The target is a STAS domain-containing protein from Methanosphaera.

Target sequence, which may be one domain of the protein: MVKELEVVNIIPRILSIGEIAKELFKEINKISDNEIILNFKGVEYMCVSFAQEYGHQKKLSKKKITETNISKENENLLNLSKNLYIY

Starting minibinder sequence: SREARRMIRRKAPNISPDKLFFLVQAAREYKAIYTERARRKALIYFKKLGVNISAEELEEIVAVVN

Co-folded model of the target and the binder:
């Protein structure tokens, strides 16, 4: 039904490249639940490339993804990155 | 990264705090990776957020960002 995942149990605390977001969604896609809560507690750093790839992967996902425990700064990075994807 | 913020604000005095933080993070990423692709992306981010800088100005910002 709903599955909560602690992000730091799946990927590093320092989110330093966009490929880390791809790895996260690879693990999410293995889960049968259609509603996922991603708990960002413990994430220490988020780079722009991660934020952009995260937004891209979230748009491609058919699951309902909800984020918790995101710092205000990182939440703003995610929000700004939604429309700034660059190949 | 007080000095990098000052440099960006000099070019865009009315930039929102959210956009300013984004551009500081873009400069940090370029400093950390320091490839031609990362430089191109940083310049595009500055342009897309309304801050027109040269490559030389980007290098000045990168030199002071931490």
């Amino acid at each position: 039904m709903v599955k909560e995942l602690e992000v730091v149990n799946i990927i590093p605390r320092i989110l330093s490249i966009g490929e880390i977001a791809k790895e996260l969604f690879k693990e999410i896609n293995k889960i049968s639940d259609n509603e996922i809560i991603l708990n960002f507690k413990g994430v220490e750093y988020m780079c722009v490339s991660f934020a952009q790839e995260y937004g891209h992967q979230k748009k491609l996902s058919k699951k309902k993804i909800t984020e918790t425990n995101i710092s205000k700064e990182n939440e703003n990075l995610l929000n700004l990155s939604k429309n700034l994807y660059i190949y | 990264s007080r000095e990098a913020r000052r440099m960006i604000r000099r070019k865009a005095p009315n930039i929102s705090p959210d956009k300013l933080f984004f551009l500081v993070q873009a400069a940090r990423e370029y400093k950390a990776i320091y490839t031609e692709r990362a430089r191109r992306k940083a310049l595009i981010y500055f342009k897309k957020l309304g801050v027109n800088i040269s490559a030389e100005e980007l290098e000045e910002i990168v030199a002071v960002v931490n």

Every structure and outcome below comes from prediction rather than measurement.

## Design 1: Y45N

Predicted affinity for Y45N: greatly improved over the starting design. On binder helix 3, Y45 lies against target V48, Q52 and I86 and hydrogen-bonds to Q52. Asparagine gives up the ring's packing but keeps a hydrogen bond to Q52, and binder K19 on helix 2 now reaches target L80. A plausible reading is that the bond is the useful part, and that making it with a smaller side chain lets the binder settle better. This design becomes the current lead.

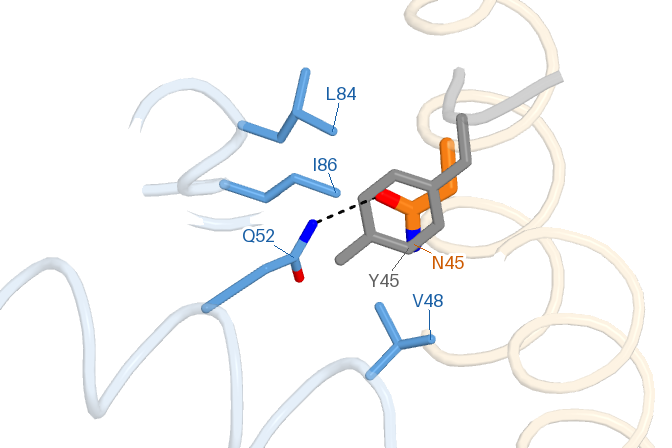
Y45N beside target V48, Q52, L84 and I86, with the old side chain in gray, the new one in orange and target residues in blue. Throughout, dashed lines are the polar contacts of just the one model drawn; the text follows the consensus of the predictions, so the two can differ.

## Design 2: K19E

Mutation K19E moves predicted affinity up from the current lead. Lysine and glutamate at this helix 2 position both rest against target L80, so the contacts do not explain the gain. Each has methylene groups that can lie along a leucine, and the negative tip may simply suit the local electrostatics better. The mutation is kept, making Y45N/K19E the current lead.

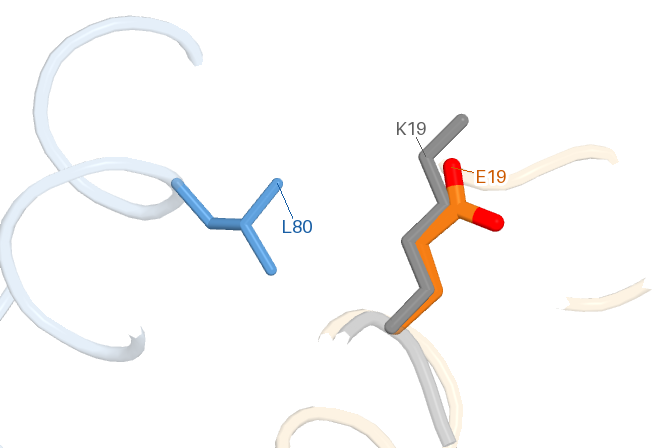
K19E beside target L80.

## Design 3: K41H

With K41H, the binder is predicted to grip the target far worse than the current lead does. K41 on binder helix 3 hydrogen-bonds to target S49, whereas histidine loses that bond and touches target I86 instead. The long, flexible lysine probably delivers a donor to the serine that the shorter ring cannot, and the new contact does not appear to compensate. K41 stays.

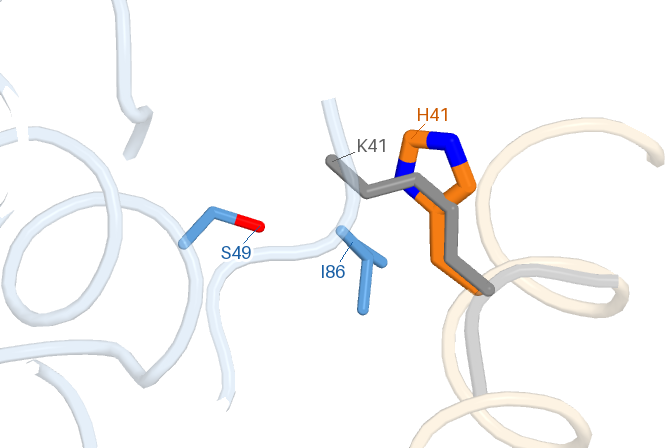
K41H with target S49 and I86.

## Design 4: N45M

For the binder carrying N45M, computed association is strongly disfavored relative to the current lead. Methionine cannot reproduce the amide hydrogen bond from this helix 3 position to target Q52. The complex is not modelled reliably, so the new contacts are unknown. Since tyrosine and methionine both fall well behind asparagine, the site seems to prefer a compact polar group. N45 is retained.

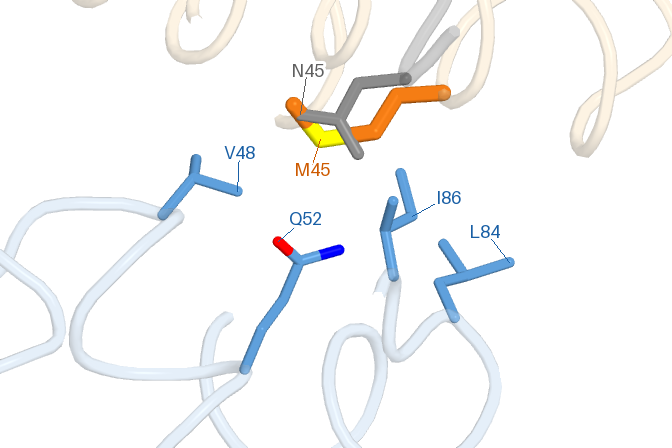
N45M with target V48, Q52, L84 and I86.

## Design 5: A26F

Grafting A26F onto the current lead greatly loosens its predicted grip. A26 on binder helix 2 only grazes target V48, which might suggest a gap to fill. With phenylalanine, however, the binder has no dependable placement on the target. The likely inference is that there is room for a methyl group but not for an aromatic ring. The mutation is dropped.

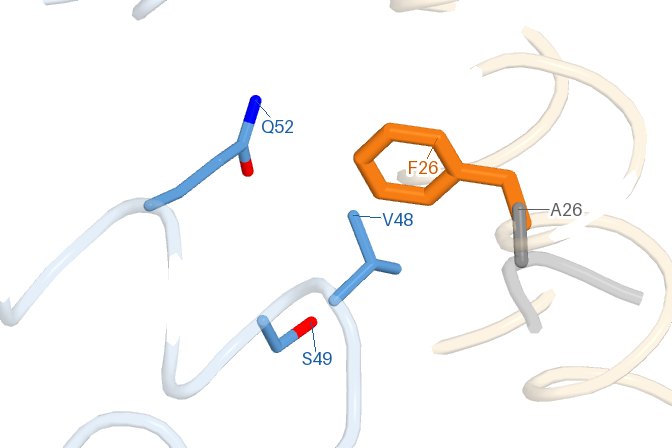
A26F near target V48, S49 and Q52.

## Design 6: D18Y

Predicted affinity for D18Y: severely compromised against the current lead. D18 on binder helix 2 both touches target N76 and hydrogen-bonds to it. Tyrosine keeps the touch and loses the bond. A short carboxylate is a good acceptor for an asparagine amide, and a bulky ring beside this polar residue is apparently a poor substitute. D18 stays.

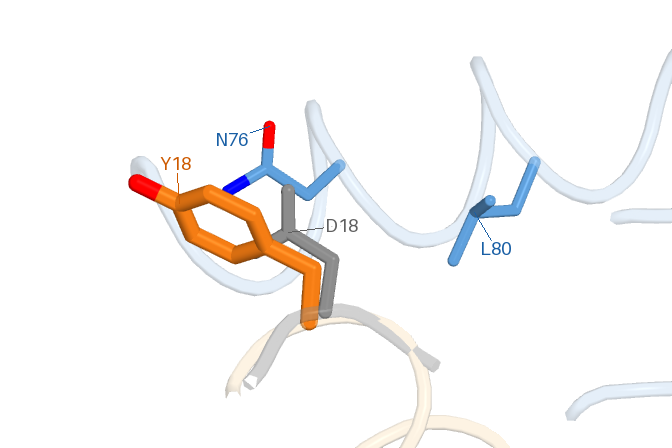
D18Y with target N76 and L80.

## Design 7: E19I

Mutation E19I sends predicted affinity sharply down from the current lead. Isoleucine still meets target L80 from helix 2, but contacts shift elsewhere. Binder F22 loses target S81, binder Q25 loses its hydrogen bond to the backbone of target M46, and binder K41 picks up target I86. Although a hydrophobic residue looks a natural partner for leucine, this branched one may disturb how the helix sits. E19 is retained.

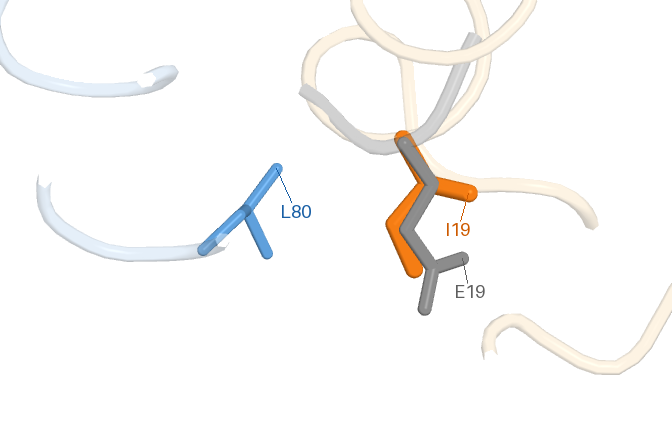
E19I beside target L80.

## Design 8: K48R

With K48R, the binder is expected to hold the target less well than the current lead does. K48 on binder helix 3 leans on target L84. Arginine keeps that contact and adds hydrogen bonds to the backbone of target L84 and Y85, while neighboring binder L49 comes away from L84. The new bonds, which must compete with water, may not repay the lost hydrophobic packing. The lead keeps K48.

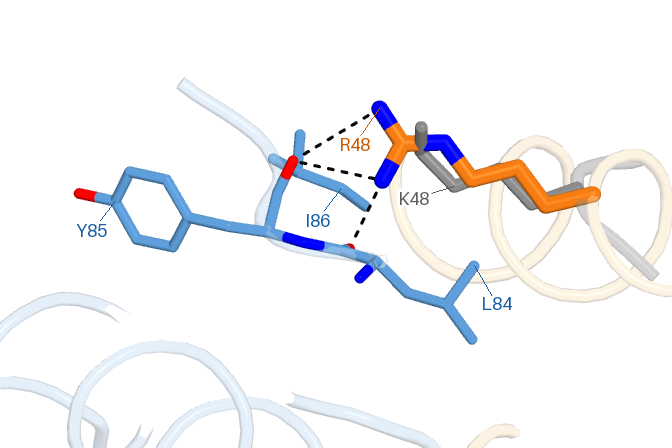
K48R with target L84, Y85 and I86.

## Design 9: K48W

For the binder carrying K48W, modelled association is far less favorable than for the current lead. Tryptophan extends the lysine's contact with target L84 to N83. Binder R40 gains a hydrogen bond to the backbone of target Y87, and binder K41 reaches target I86. Meanwhile, binder F22 and L49 both lose target L84, and binder E19 loses target L80. The large indole seems to shift the binder toward the target's C-terminal tail at the expense of more useful packing. It is not kept.

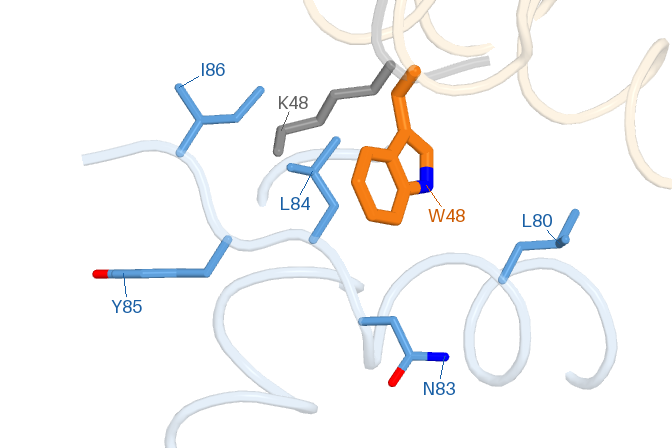
K48W with target L80, N83, L84, Y85 and I86.

## Design 10: F21Q

Putting F21Q into the current lead weakens its predicted hold by a large margin. F21 on binder helix 2 lies across target E73 and L77. The glutamine variant's position is too uncertain for contacts to be read. A flexible polar amide presumably cannot replace the broad nonpolar face that the ring presents to this target helix. F21 stays.

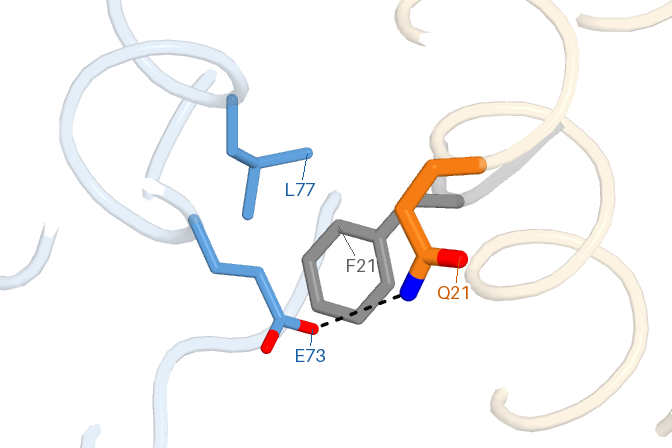
F21Q with target E73 and L77.

## Design 11: E19L

Predicted affinity for E19L: far below the current lead. Leucine only brushes target L80, where glutamate makes full contact. Binder D18 moves its packing from target N76 to L80, and binder F21 picks up N76. Binder K48 trades its contact with target L84 for a hydrogen bond to the Y85 backbone, and binder Q25 again loses its bond to target M46. As with isoleucine, a branched hydrophobic residue here appears to unsettle the wider interface. The mutation is dropped.

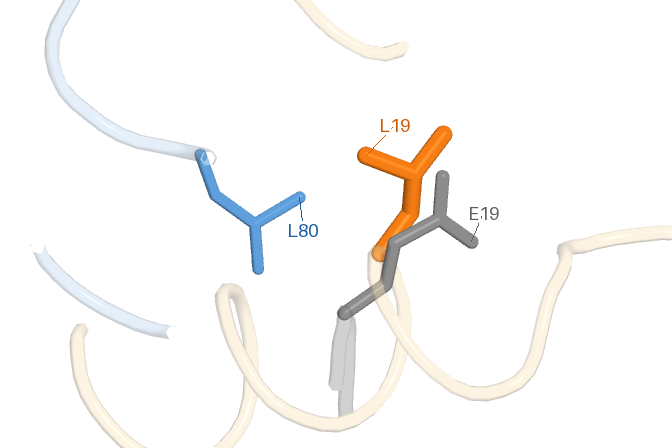
E19L beside target L80.

## Design 12: F22Y

Mutation F22Y takes predicted affinity steeply down from the current lead. F22 on binder helix 2 sits among target V48, L77, L80, S81 and L84. Tyrosine keeps all of these and adds a hydrogen bond to target Q52, so the contacts alone do not account for the loss. Burying a hydroxyl in this mostly nonpolar pocket may cost more than the bond returns. F22 is retained.

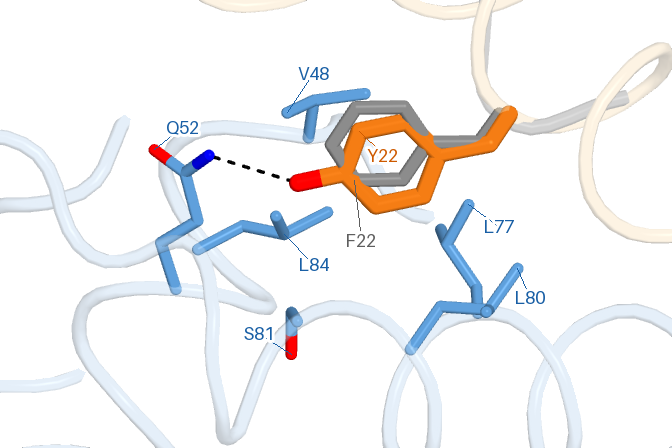
F22Y among target V48, Q52, L77, L80, S81 and L84.

## Design 13: E19D

With E19D, the modelled grip is much weaker than that of the current lead. Aspartate keeps the charge but is a methylene shorter, and it loses target L80 without finding another lasting partner. Binder D18 and F21 move onto L80. F21 also gains target N76, while D18 lets go of it entirely, and binder Q25 loses its bond to target M46. Negative charge alone therefore seems insufficient without glutamate's reach. E19 stays.

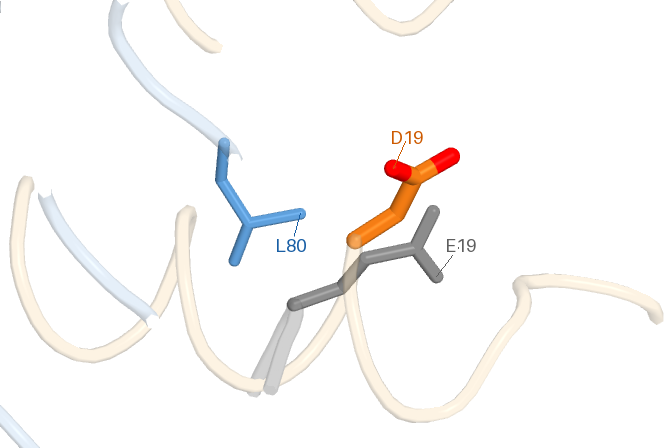
E19D with target L80.

## Design 14: N52K

For the binder carrying N52K, predicted association is about on par with the current lead. Binder position 52 lies in a loop, and neither asparagine nor lysine engages the target consistently. The added positive charge is probably too far from the interface to matter. The mutation is not carried forward.

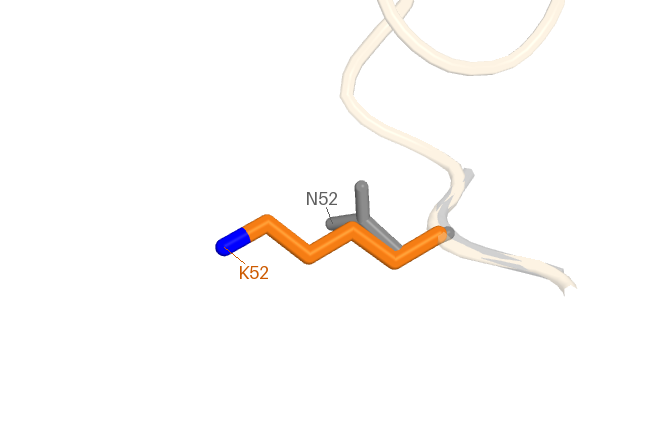
N52K on the binder, with no target residue close enough to be drawn.

## Design 15: L49V

Grafting L49V onto the current lead loosens its computed grip. L49 on binder helix 3 rests against target L84, which valine only just reaches, and binder E19 also loses target L80. Valine keeps the hydrophobic character but appears too short for this contact, and its β-branching is generally less suited to a helix. The lead keeps L49.

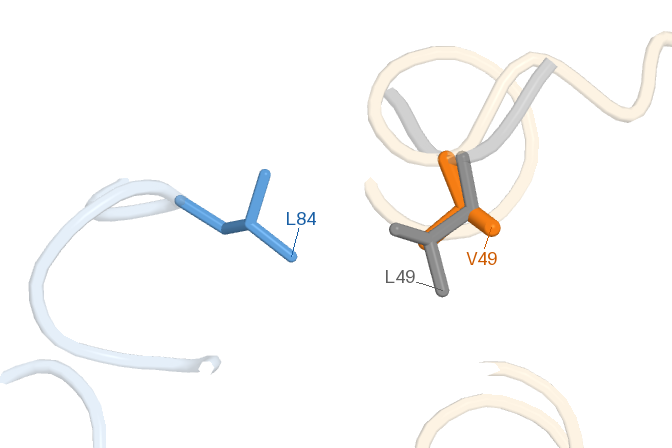
L49V beside target L84.

## Design 16: E19Q

Predicted affinity for E19Q: reduced relative to the current lead. Glutamine has nearly the shape of glutamate and still lies against target L80, so the contacts do not explain the drop, which may reflect the missing charge. The loss is milder than with isoleucine, leucine or aspartate. Together with the lysine result, this suggests that binder position 19 prefers a long side chain with a polar tip, ideally a negative one. E19 is retained.

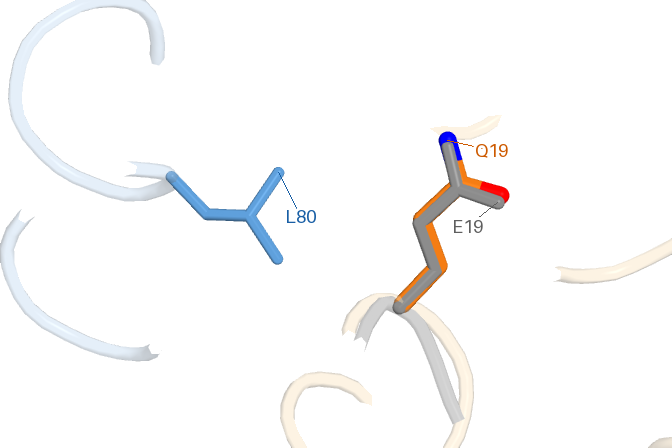
E19Q beside target L80.

## Design 17: E29L

Mutation E29L drops predicted affinity far below the current lead. E29 on binder helix 2 touches target C47 and S49 and hydrogen-bonds to the backbone of target V48 and S49, as well as to the S49 side chain. These residues lie at the start of a target helix, where free backbone NH groups suit a carboxylate. Leucine cannot accept such bonds, which probably explains why no reliable binding arrangement emerges. E29 stays.

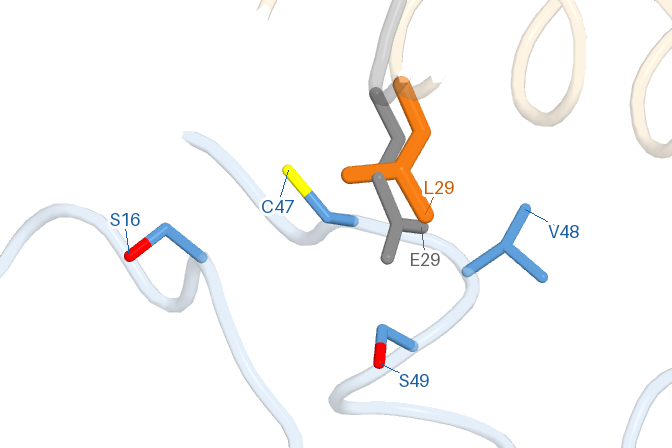
E29L with target S16, C47, V48 and S49.

## Design 18: E29F

With E29F, the binder is predicted to hold the target much less well than the current lead does. Its placement is again too uncertain to interpret. Phenylalanine offers more surface than leucine but likewise cannot make glutamate's hydrogen bonds to target V48 and S49. Both results suggest that nonpolar bulk cannot stand in for this helix cap. The mutation is dropped.

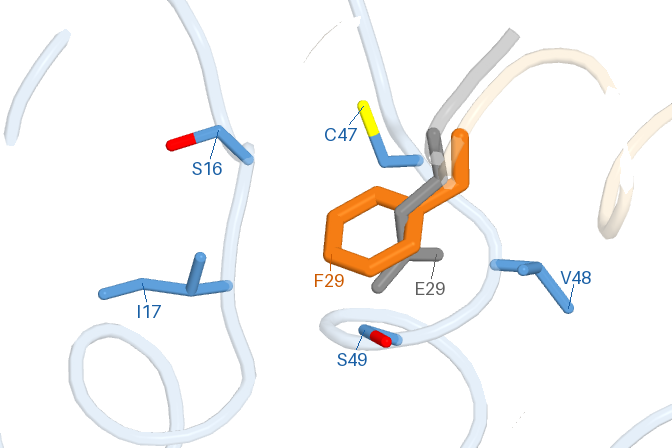
E29F with target S16, I17, C47, V48 and S49.

## Design 19: F21M

For the binder carrying F21M, computed association is heavily disfavored relative to the current lead. Where the helix 2 phenylalanine covers target E73 and L77, methionine only skims E73. Binder E19 also loses target L80, and binder Q25 loses its bond to the target M46 backbone. Since glutamine and methionine both fare poorly, the ring's flat, rigid shape probably matters beyond its hydrophobicity. F21 is retained.

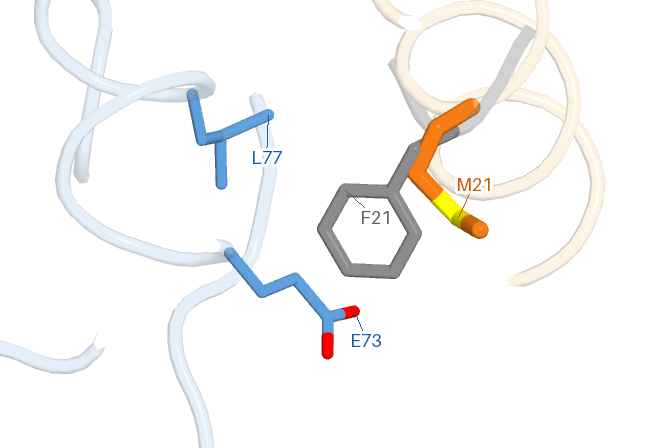
F21M with target E73 and L77.

## Final design

The best design overall is design 2, carrying Y45N/K19E. It is predicted to bind far better than the starting design, and its interface is modelled with confidence.

Final sequence: SREARRMIRRKAPNISPDELFFLVQAAREYKAIYTERARRKALINFKKLGVNISAEELEEIVAVVN

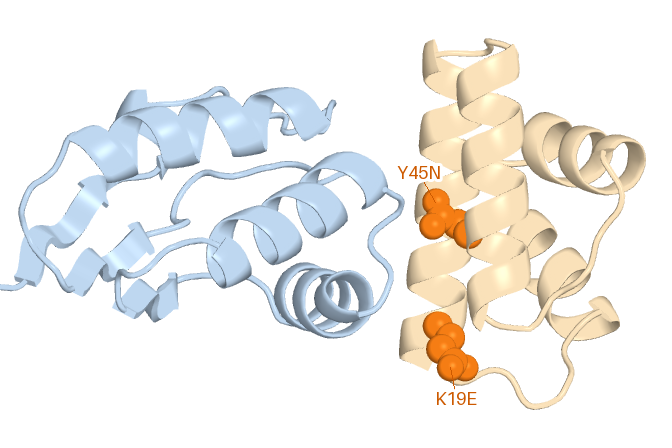
The whole final complex, with the target in pale blue, the binder in pale orange and the side chains changed by Y45N/K19E as orange spheres.

## What this target wants from a binder

The predictions favor an aromatic core on binder helix 2, with F21 over target E73 and L77, and F22 in the pocket of target V48, L77, L80, S81 and L84. Polar residues flank it. Binder D18 bonds to target N76, binder Q25 to the target M46 backbone, and binder E29 caps the target helix at V48 and S49. Beside target L80, glutamate is the best residue tried at binder position 19, apparently for both its length and its charge.

On binder helix 3, the predictions favor K41 reaching target S49, a compact N45 bonding to target Q52, and K48 and L49 against target L84. Binder I44 touches target I86, although neither it nor Q25 is tested by mutation.

The predictions argue against bulky residues at binder positions 18, 26, 45 and 48, hydrophobic replacements for E19 or E29, shorter side chains at 19, 41 or 49, removing the ring at 21, and adding a hydroxyl at 22. Extra hydrogen bonds, as in K48R and F22Y, do not by themselves improve predicted binding, so each new contact is best weighed against what it may bury or displace.